Side-chain swaps in a nanobody directed at a cupin domain-containing protein

The target is a cupin domain-containing protein from Oscillospiraceae.

Target sequence: MTLMCIPVGGDIGVEIHPDTDQCIRVEAGRAIVRMGACKDKLEHCHQLAAGDTVFVPCGTWHNICNVGSSPLKLSSIYVPPHHPRGTIHRTKAEAERAEH

Starting nanobody, numbered sequentially along the chain: QVQLQESGGGLVQAGGSLRLSCAASGNTDNIDWTGWYRQAPGKERELVAGIISSGETDYADSVKGRFTISRDNAKNTVYLQMNSLKPEDTAVYYCAVLQFTSGYYGGRYFYWGQGTQVTVSS

In silico complex, binder last:
């Protein structure tokens, strides 16, 4: 589990985890998440508030930006994908069963 | 590279309505998110409402059911319809946009408007 604190107007930076799924929960604040297949075109965008969870499948470029008025606090769990993968992206589910 | 102009503020009686506009000009490509914030005297700025490129909206609890954010892409303008106004809604209202760019200076950029005063008298 990784804990992050993002200043007002900040972001985590565009990143990708080719071999790991990621489950990210907003602990405090308001954010947007951008995701996509290409580093320079993050075509999917969702708003997140405290208590919300987003699932980022492995191999997905993403960024999270603080759009609130206070520090954004995030927790994340990295889960190796199990083959075959589930369809958790649509549910924003918590961490997947970890088995690699 | 994005310029924002708020308008539509003013003085209104409690229970009244106002519609704020945030018109964007300059390089308006790839605006991911537009938000309305407010700051009352002596208070911290707070997020009031936001809208993302797909049209999904979010609101502060204090304004849910009273305020509606909307966007007109043809005019590059985001609106905040404020109904059932209360004296505690008195503040300077700012719009801000988040723009994602790629390339050498790629990243995310916040741009802010100058603000528009909303005053709700009791």
């Amino acid at each position: 589990m990784t804990l992050m604190c993002i200043p007002v107007g900040g972001d985590i930076g565009v990143e990708i985890h080719p071999d790991t799924d990621q489950c990210i929960r907003v602990e405090a604040g308001r954010a947007i998440v951008r995701m996509g297949a290409c580093k320079d075109k993050l075509e999917h965008c969702h708003q997140l508030a405290a208590g919300d969870t987003v699932f980022v499948p492995c191999g997905t470029w993403h960024n999270i930006c603080n759009v609130g008025s206070s520090p954004l606090k995030l927790s994340s769990i990295y889960v190796p994908p199990h083959h075959p993968r589930g369809t958790i992206h649509r549910t924003k589910a918590e961490a997947e069963r970890a088995e690699h | 590279q994005v310029q924002l102009q708020e308008s539509g503020g003013g003085l209104v009686q409690a229970g009244g309505s106002l519609r704020l506009s945030c018109a964007a000009s300059g390089n308006t490509d790839n605006i991911d998110w537009t938000g309305w914030y407010r700051q009352a005297p002596g208070k911290e700025r707070e997020l009031v409402a936001g809208i993302i490129s797909s049209g999904e909206t979010d609101y502060a609890d204090s304004v849910k059911g009273r305020f509606t954010i909307s966007r007109d892409n043809a005019k590059n303008t985001v609106y905040l319809q404020m109904n059932s106004l209360k004296p505690e809604d008195t503040a300077v209202y700012y719009c801000a946009v988040l723009q994602f760019t790629s390339g050498y200076y790629g990243g995310r950029y916040f741009y802010w408007g100058q603000g528009t005063q909303v005053t709700v008298s009791s």

All structures and effects on binding described here are computational predictions, not measurements.

1. The first round, W33M/F110L, ranks far lower than the starting design. Binder Trp33 in CDR1 lies against target Ile32, Gln47 and Val67, and Phe110 in CDR3 against target Gly9 and Val67. With both rings replaced by aliphatic chains, no reliable complex is predicted. This largely nonpolar surface may need a broad, flat side chain at one or both positions.

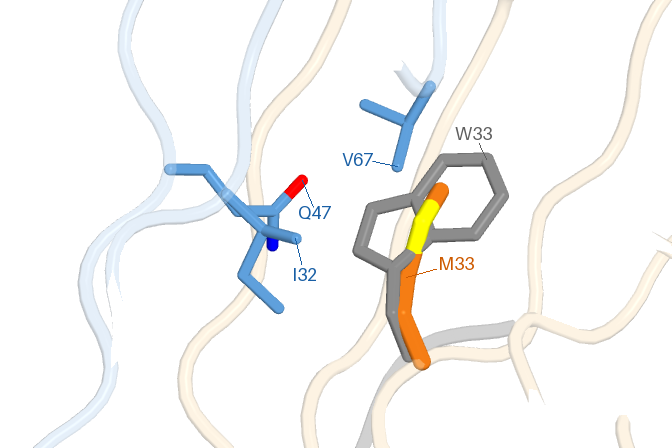
W33M beside target Ile32, Gln47 and Val67, with the old side chain in gray, the new one in orange and target residues in blue. The close-ups each come from a single predicted structure, whose polar contacts are dashed; the text counts only contacts that most of the models share.

2. I51G/F110L is predicted to be deleterious, and the starting design remains the current lead. Binder Ile51 in CDR2 has no steady target contact, but glycine could loosen the backbone there. Leu110 again removes the ring over target Gly9 and Val67, and the binding pose is again uncertain. The shared swap casts suspicion on Leu110, although it is not tested alone.

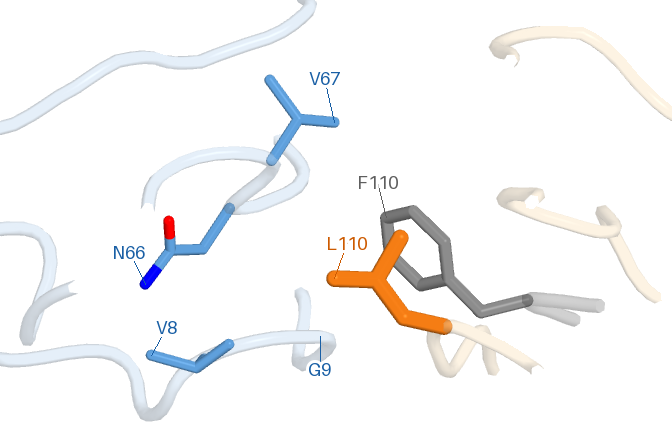
F110L with target Val8, Gly9, Asn66 and Val67.

3. D58E/F100N ranks much worse than the current lead. Binder Asp58 in CDR2 forms a salt bridge with target Arg30, while Phe100 in CDR3 makes no consistent contact. Glutamate keeps the charge but reaches one carbon further, which may fit poorly. The variant has no dependable pose, so the cause cannot be traced to either swap.

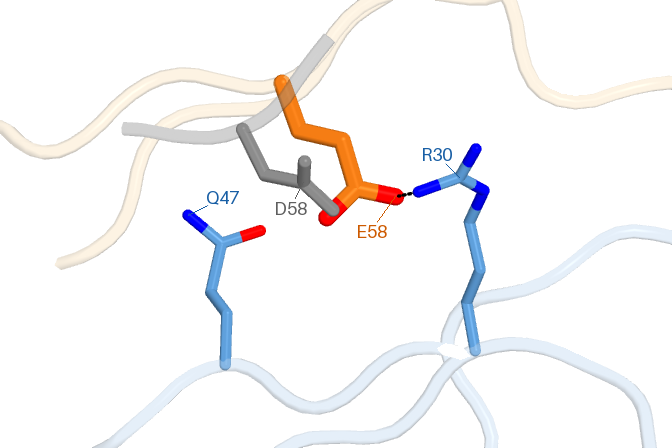
D58E with target Arg30 and Gln47.

4. D32I/G107R is predicted to be beneficial and becomes the current lead. At binder position 32 in CDR1, isoleucine gives up the aspartate's salt bridge to target Arg34 but still packs against that residue, plausibly along its aliphatic stem. Position 107 in CDR3 has no steady contact before or after. Elsewhere, binder Glu56 gains a hydrogen bond to the backbone of target Gln47, and binder Tyr104 meets target Lys39. The original salt bridge is evidently dispensable in this combination.

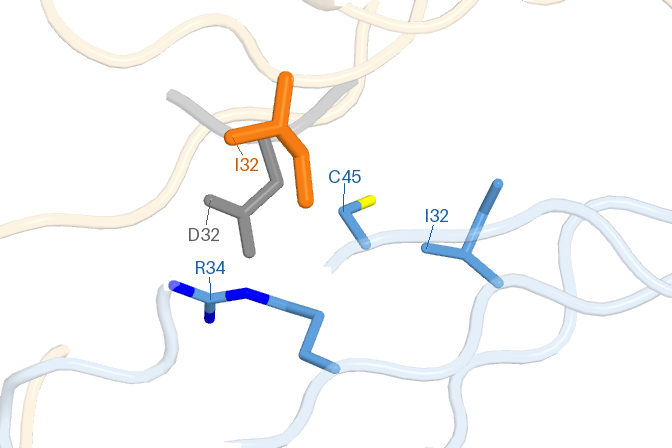
D32I with target Ile32, Arg34 and Cys45.

5. Y59S/L98A ranks far below the current lead. Binder Tyr59 in CDR2 only grazes target Arg30, whereas Leu98 in CDR3 rests on target Cys65. Shortening both leaves the nanobody without a well-defined placement. Alanine is probably too small to cover the cysteine, though losing the tyrosine could also unsettle the nanobody itself.

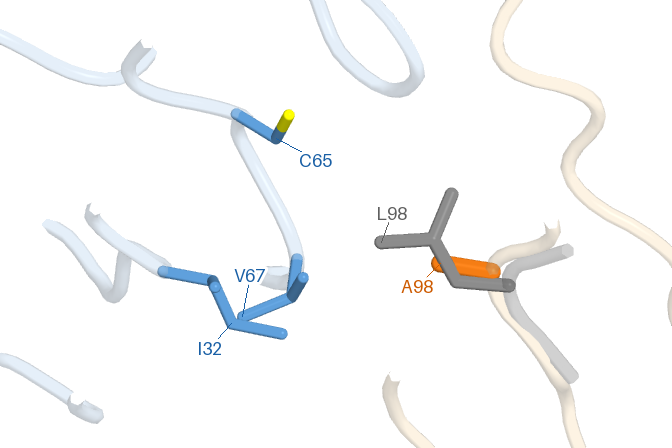
L98A with target Ile32, Cys65 and Val67.

6. F100E/Y104D, both in CDR3, ranks higher, and the pair is carried forward. In the preceding lead, binder Phe100 packs against target Arg34 and Cys65. Glu100 instead forms a salt bridge with Arg34, giving that arginine an acidic partner again. Binder Asp104 loses the tyrosine's hydrogen bond and packing with target Lys39, and binder Arg108 loses contacts along target Gly9 to Asp11. The new charge pair may offset these losses, but its contribution is not isolated.

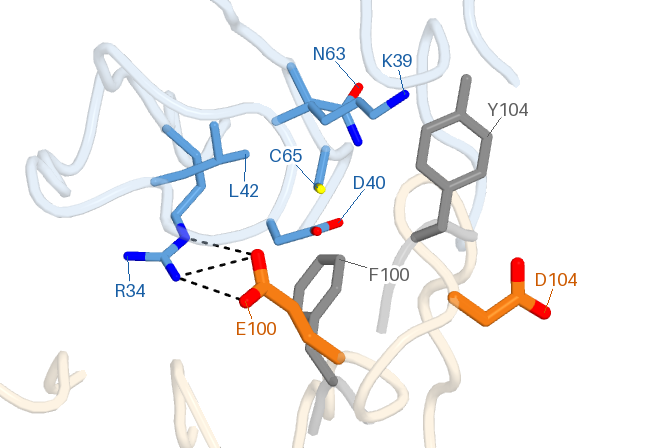
F100E/Y104D with nearby target residues, including Arg34, Lys39 and Cys65.

7. The CDR3 combination E100H/G106N/F110Y is predicted to be strongly deleterious. Binder His100 scarcely reaches target Arg34, so the salt bridge disappears with little in its place. Tyr110 stays on target Gly9 and hydrogen-bonds to the backbone of target Asn66, but no longer covers Val67. Binder Asn106, like the glycine before it, has no steady partner. The added hydrogen bond apparently does not repay the two lost interactions.

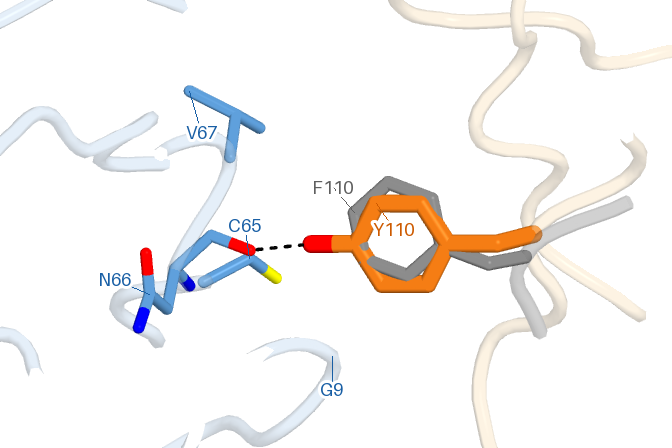
F110Y with target Gly9, Cys65, Asn66 and Val67.

8. With I52G/E56R in CDR2, the design ranks far worse, and no credible pose emerges. In the current lead, binder Ile52 packs against target Cys45 and Gln47, while Glu56 hydrogen-bonds with Gln47 through backbone groups on both sides. Glycine removes the packing side chain and adds flexibility, and arginine reverses the charge. Either could disturb the fit of CDR2 along this target strand.

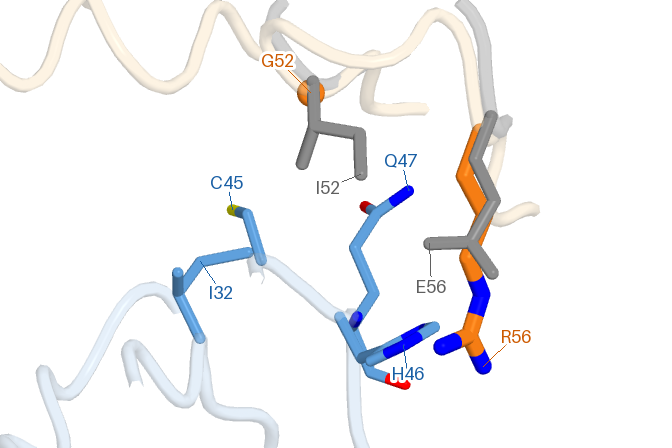
I52G/E56R laid onto the earlier design's pose, with target Ile32, Cys45, His46 and Gln47.

9. Y59L/L98F/Y105A ranks lower than the current lead. Binder Phe98 keeps target Cys65 and also reaches target Ile32, while Leu59 remains marginal to target Arg30. In CDR3, binder Ala105 loses the tyrosine's contact with target Lys39. Binder Ile32 and Arg108 gain packing on target Ile32 and Asp11, respectively, but Arg108 leaves Cys65 and binder Glu56 loses its bond to the target Gln47 backbone. The larger ring may displace its neighbors, although these mixed changes identify no single cause.

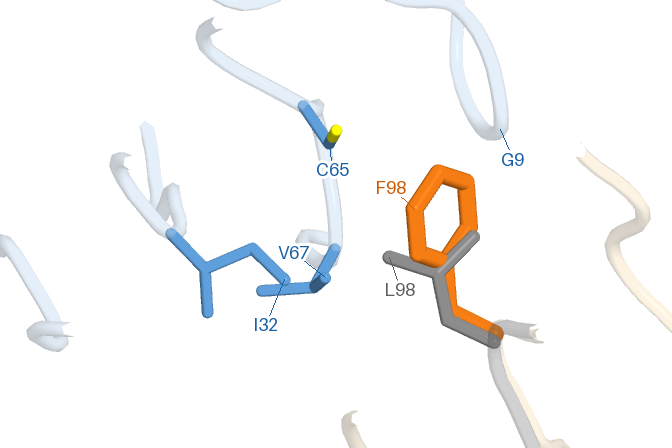
L98F with target Gly9, Ile32, Cys65 and Val67.

10. E100F/Y105G is predicted to be neutral and is not retained. The restored binder Phe100 exchanges the salt bridge for packing on target Arg34 and Cys65, and binder Arg108 regains its contacts with target Gly9 and Gly10. Binder Gly105 gives up target Lys39. Position 100 thus seems able to engage Arg34 through either charge or a nonpolar ring, and the tyrosine at 105 is not essential here.

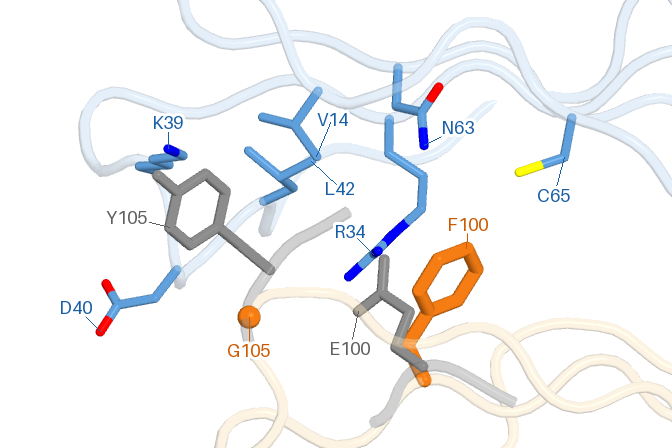
E100F/Y105G with nearby target residues, including Arg34, Lys39 and Cys65.

11. E56D/D58T/G106I ranks about level with the current lead, which stays in place. The shorter binder Asp56 keeps its main-chain hydrogen bond to target Gln47 but loses the bond to that residue's backbone. Binder Thr58 replaces the salt bridge to target Arg30 with a hydrogen bond and packs on Gln47. Binder Ile106 adds contacts with target Asp40 and Leu42. Gains and losses may simply balance.

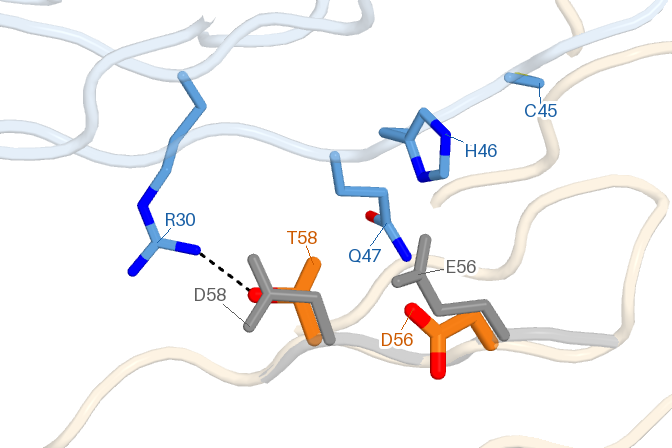
E56D/D58T with target Arg30, Cys45, His46 and Gln47.

12. For G50A/D58T/Y105F, the predicted effect is strongly deleterious. Binder Thr58 now packs on and hydrogen-bonds to target Gln47, leaving Arg30, and binder Glu56 loses its bond to the Gln47 backbone. Binder Phe105 keeps target Lys39 and adds Val14. Ala50 in CDR2, like the glycine, only brushes Gln47. Since Thr58 is tolerated in round 11, the added methyl at 50 or the change at 105 may be involved, but the contacts do not explain so large a drop.

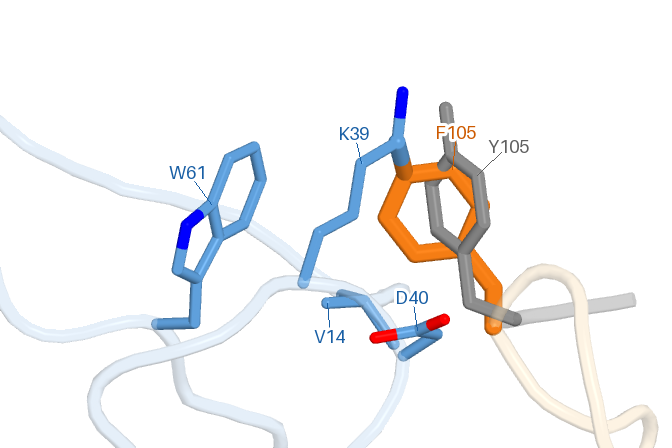
Y105F with target Val14, Lys39, Asp40 and Trp61.

13. I52V/S102R/G106N ranks better and takes over as the current lead. Binder Val52 keeps the packing on target Cys45 and Gln47 with one carbon fewer. Nearby, the binder Gly50 backbone gains a hydrogen bond to Gln47, and binder Glu56 gains one to target His46, suggesting that CDR2 sits more snugly. In CDR3, Asn106 packs on target Val14 and bonds to its backbone, Tyr105 reaches target Asp40, and position 102 remains without a steady partner. Asn106 makes no such contacts in round 7, so its role depends on context.

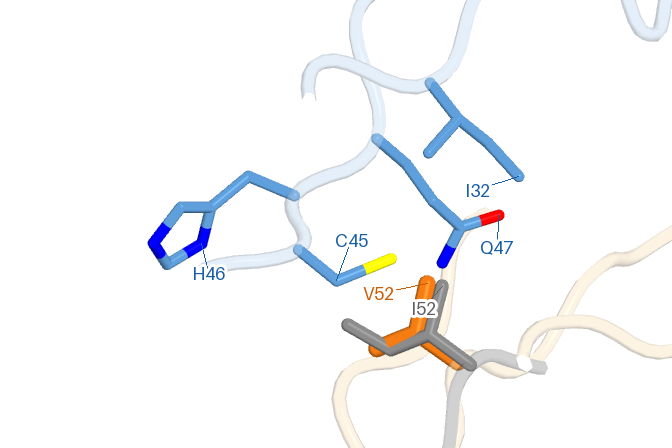
I52V with target Ile32, Cys45, His46 and Gln47.

14. E56H/Y105W ranks much lower. Binder His56 retains the main-chain bond to target Gln47 but loses the glutamate's bonds to target His46 and the Gln47 backbone. Binder Trp105 moves from the tyrosine's site on target Asp40, Lys41 and Leu42 to one formed by Val14, Arg34, Leu42 and Asn63, and binder Asn106 stops packing on Val14. The tryptophan's broad contact may come at the cost of rearranging CDR3, while CDR2 is less well tethered.

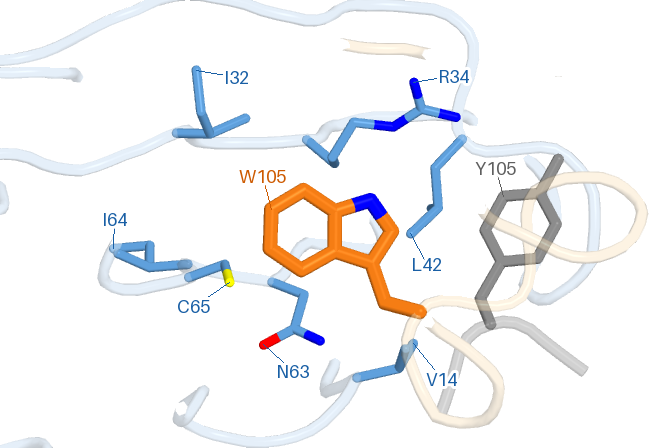
Y105W with nearby target residues, including Val14, Arg34, Leu42 and Asn63.

15. I51Y/S54L/E56W, all in CDR2, is predicted to be highly deleterious. Binder Ile51 and Ser54 lie only at the margins of target Gln47 and Cys45, respectively, but Glu56 hydrogen-bonds with both His46 and Gln47. With all three enlarged, the nanobody cannot be placed with confidence. Crowding along the target strand and loss of the glutamate are both plausible reasons.

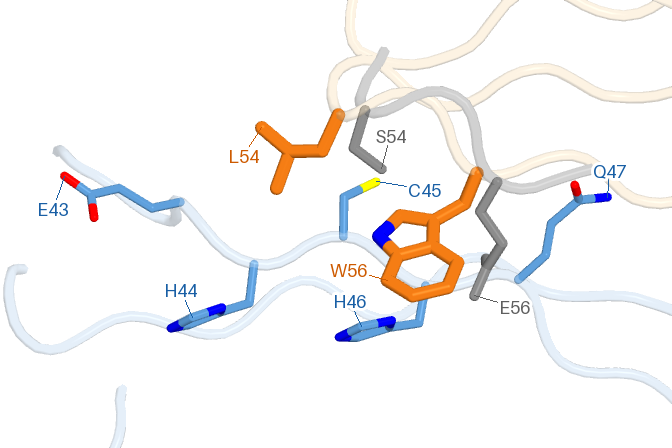
S54L/E56W with target residues Glu43 through Gln47.

16. V52P/Y105K ranks far worse than the current lead. Binder Pro52 still touches target Gln47 but leaves Cys45, and binder Gly50 and Glu56 each lose a hydrogen bond to Gln47. Proline lacks an amide hydrogen and restricts the backbone, so it may distort CDR2, despite a new bond from binder Ser54 to the Cys45 backbone. Binder Lys105 loses the contacts with target Asp40, Lys41 and Leu42, and binder Asn106 loses its bond to target Val14.

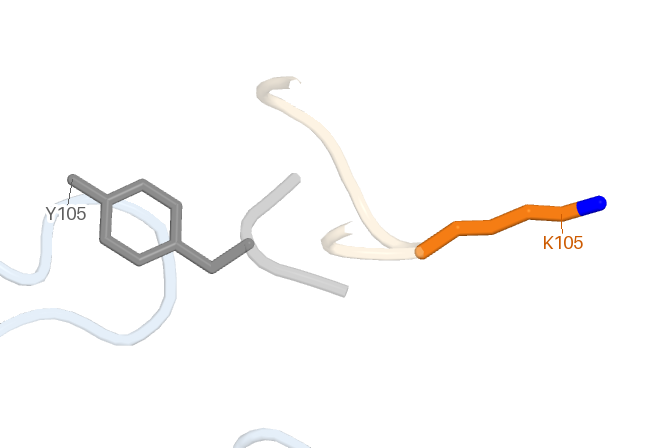
Y105K with the old binder laid onto the new pose and no target residue close enough to be drawn.

17. The swaps Y59K/L98A/N106Y together rank far lower and yield no trustworthy pose. In the current lead, the binder Tyr59 backbone bonds to target Arg30, Leu98 covers target Cys65, and Asn106 holds target Val14. The result echoes round 5 and is consistent with a need for bulk at 98. Both rounds also replace Tyr59, however, and the large ring at 106 is a further possible cause.

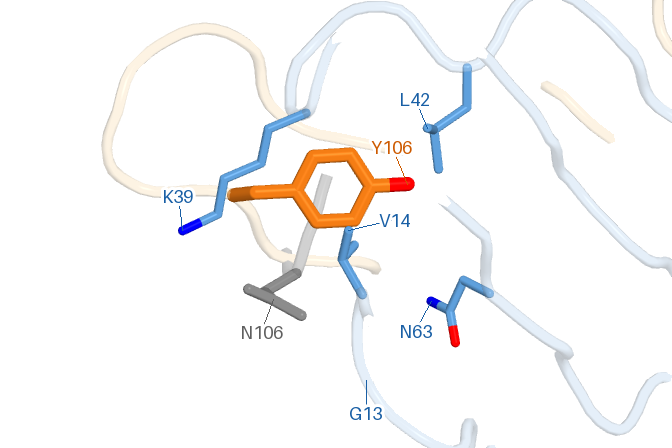
N106Y with target Gly13, Val14, Lys39, Leu42 and Asn63.

18. W33F/Y105G is predicted to be beneficial and is kept. Binder Phe33 preserves the packing on target Ile32, Gln47 and Val67, without the tryptophan's hydrogen bond to Gln47. Binder Ile32 now reaches target Ile32, and the backbone of framework Leu47 bonds to target Arg30. Gly105 gives up the contacts with target Asp40 to Leu42, and binder Asn106 loses its bond to target Val14. The smaller ring may let the surfaces settle closer, although Gly105, part of a neutral pair in round 10, could also contribute.

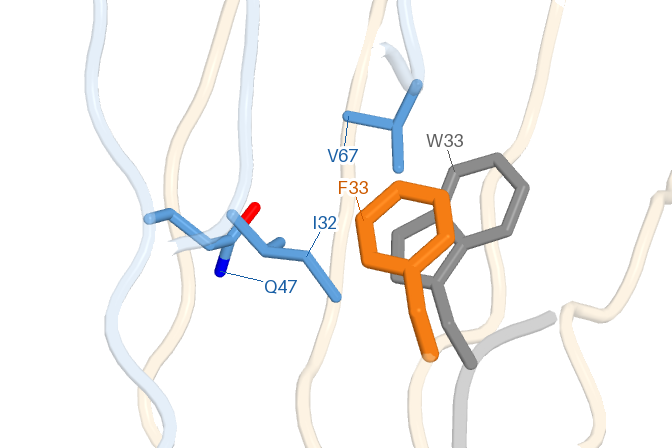
W33F with target Ile32, Gln47 and Val67.

The round 18 design is the best overall, ranking far higher than the start with a confidently predicted interface. It carries D32I/W33F/I52V/F100E/S102R/Y104D/Y105G/G106N/G107R.

Final sequence: QVQLQESGGGLVQAGGSLRLSCAASGNTDNIIFTGWYRQAPGKERELVAGIVSSGETDYADSVKGRFTISRDNAKNTVYLQMNSLKPEDTAVYYCAVLQETRGDGNRRYFYWGQGTQVTVSS

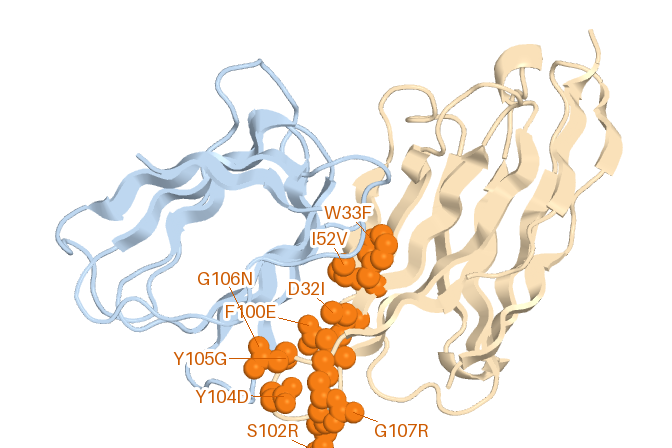
The final complex, with the target in pale blue, the binder in pale orange and side chains that differ from the start as orange spheres.

The predictions favor nonpolar coverage of target Ile32, Cys65 and Val67, supplied by binder Ile32, Phe33, Leu98 and Phe110. Along target Cys45 to Gln47, they favor a compact branched residue at binder position 52, with hydrogen bonds from Gly50 and Glu56. The unchanged framework residues Tyr37, Arg45 and Leu47 add hydrogen bonds to target Val67, Ser69 and Arg30, respectively.

At the edges, binder Arg108 pairs with target Asp11, and binder Glu100 with target Arg34, although phenylalanine at 100 appears comparable. Binder Asp58 ends up packing on target Gln47, so its original salt bridge seems optional. Binder positions 102 and 104 to 107 make no steady contact in the final model, and extra contacts from this loop do not reliably raise the ranking.

Because every round combines swaps, the cautions are inferences. The predictions disfavor designs with methionine at binder position 33, leucine or tyrosine at 110, alanine at 98, glycine or proline at 52, a basic or aromatic residue at 56, or a replacement for Ile51 or Tyr59. They favor modest changes in size that preserve the central packing and the hydrogen bonds of CDR2.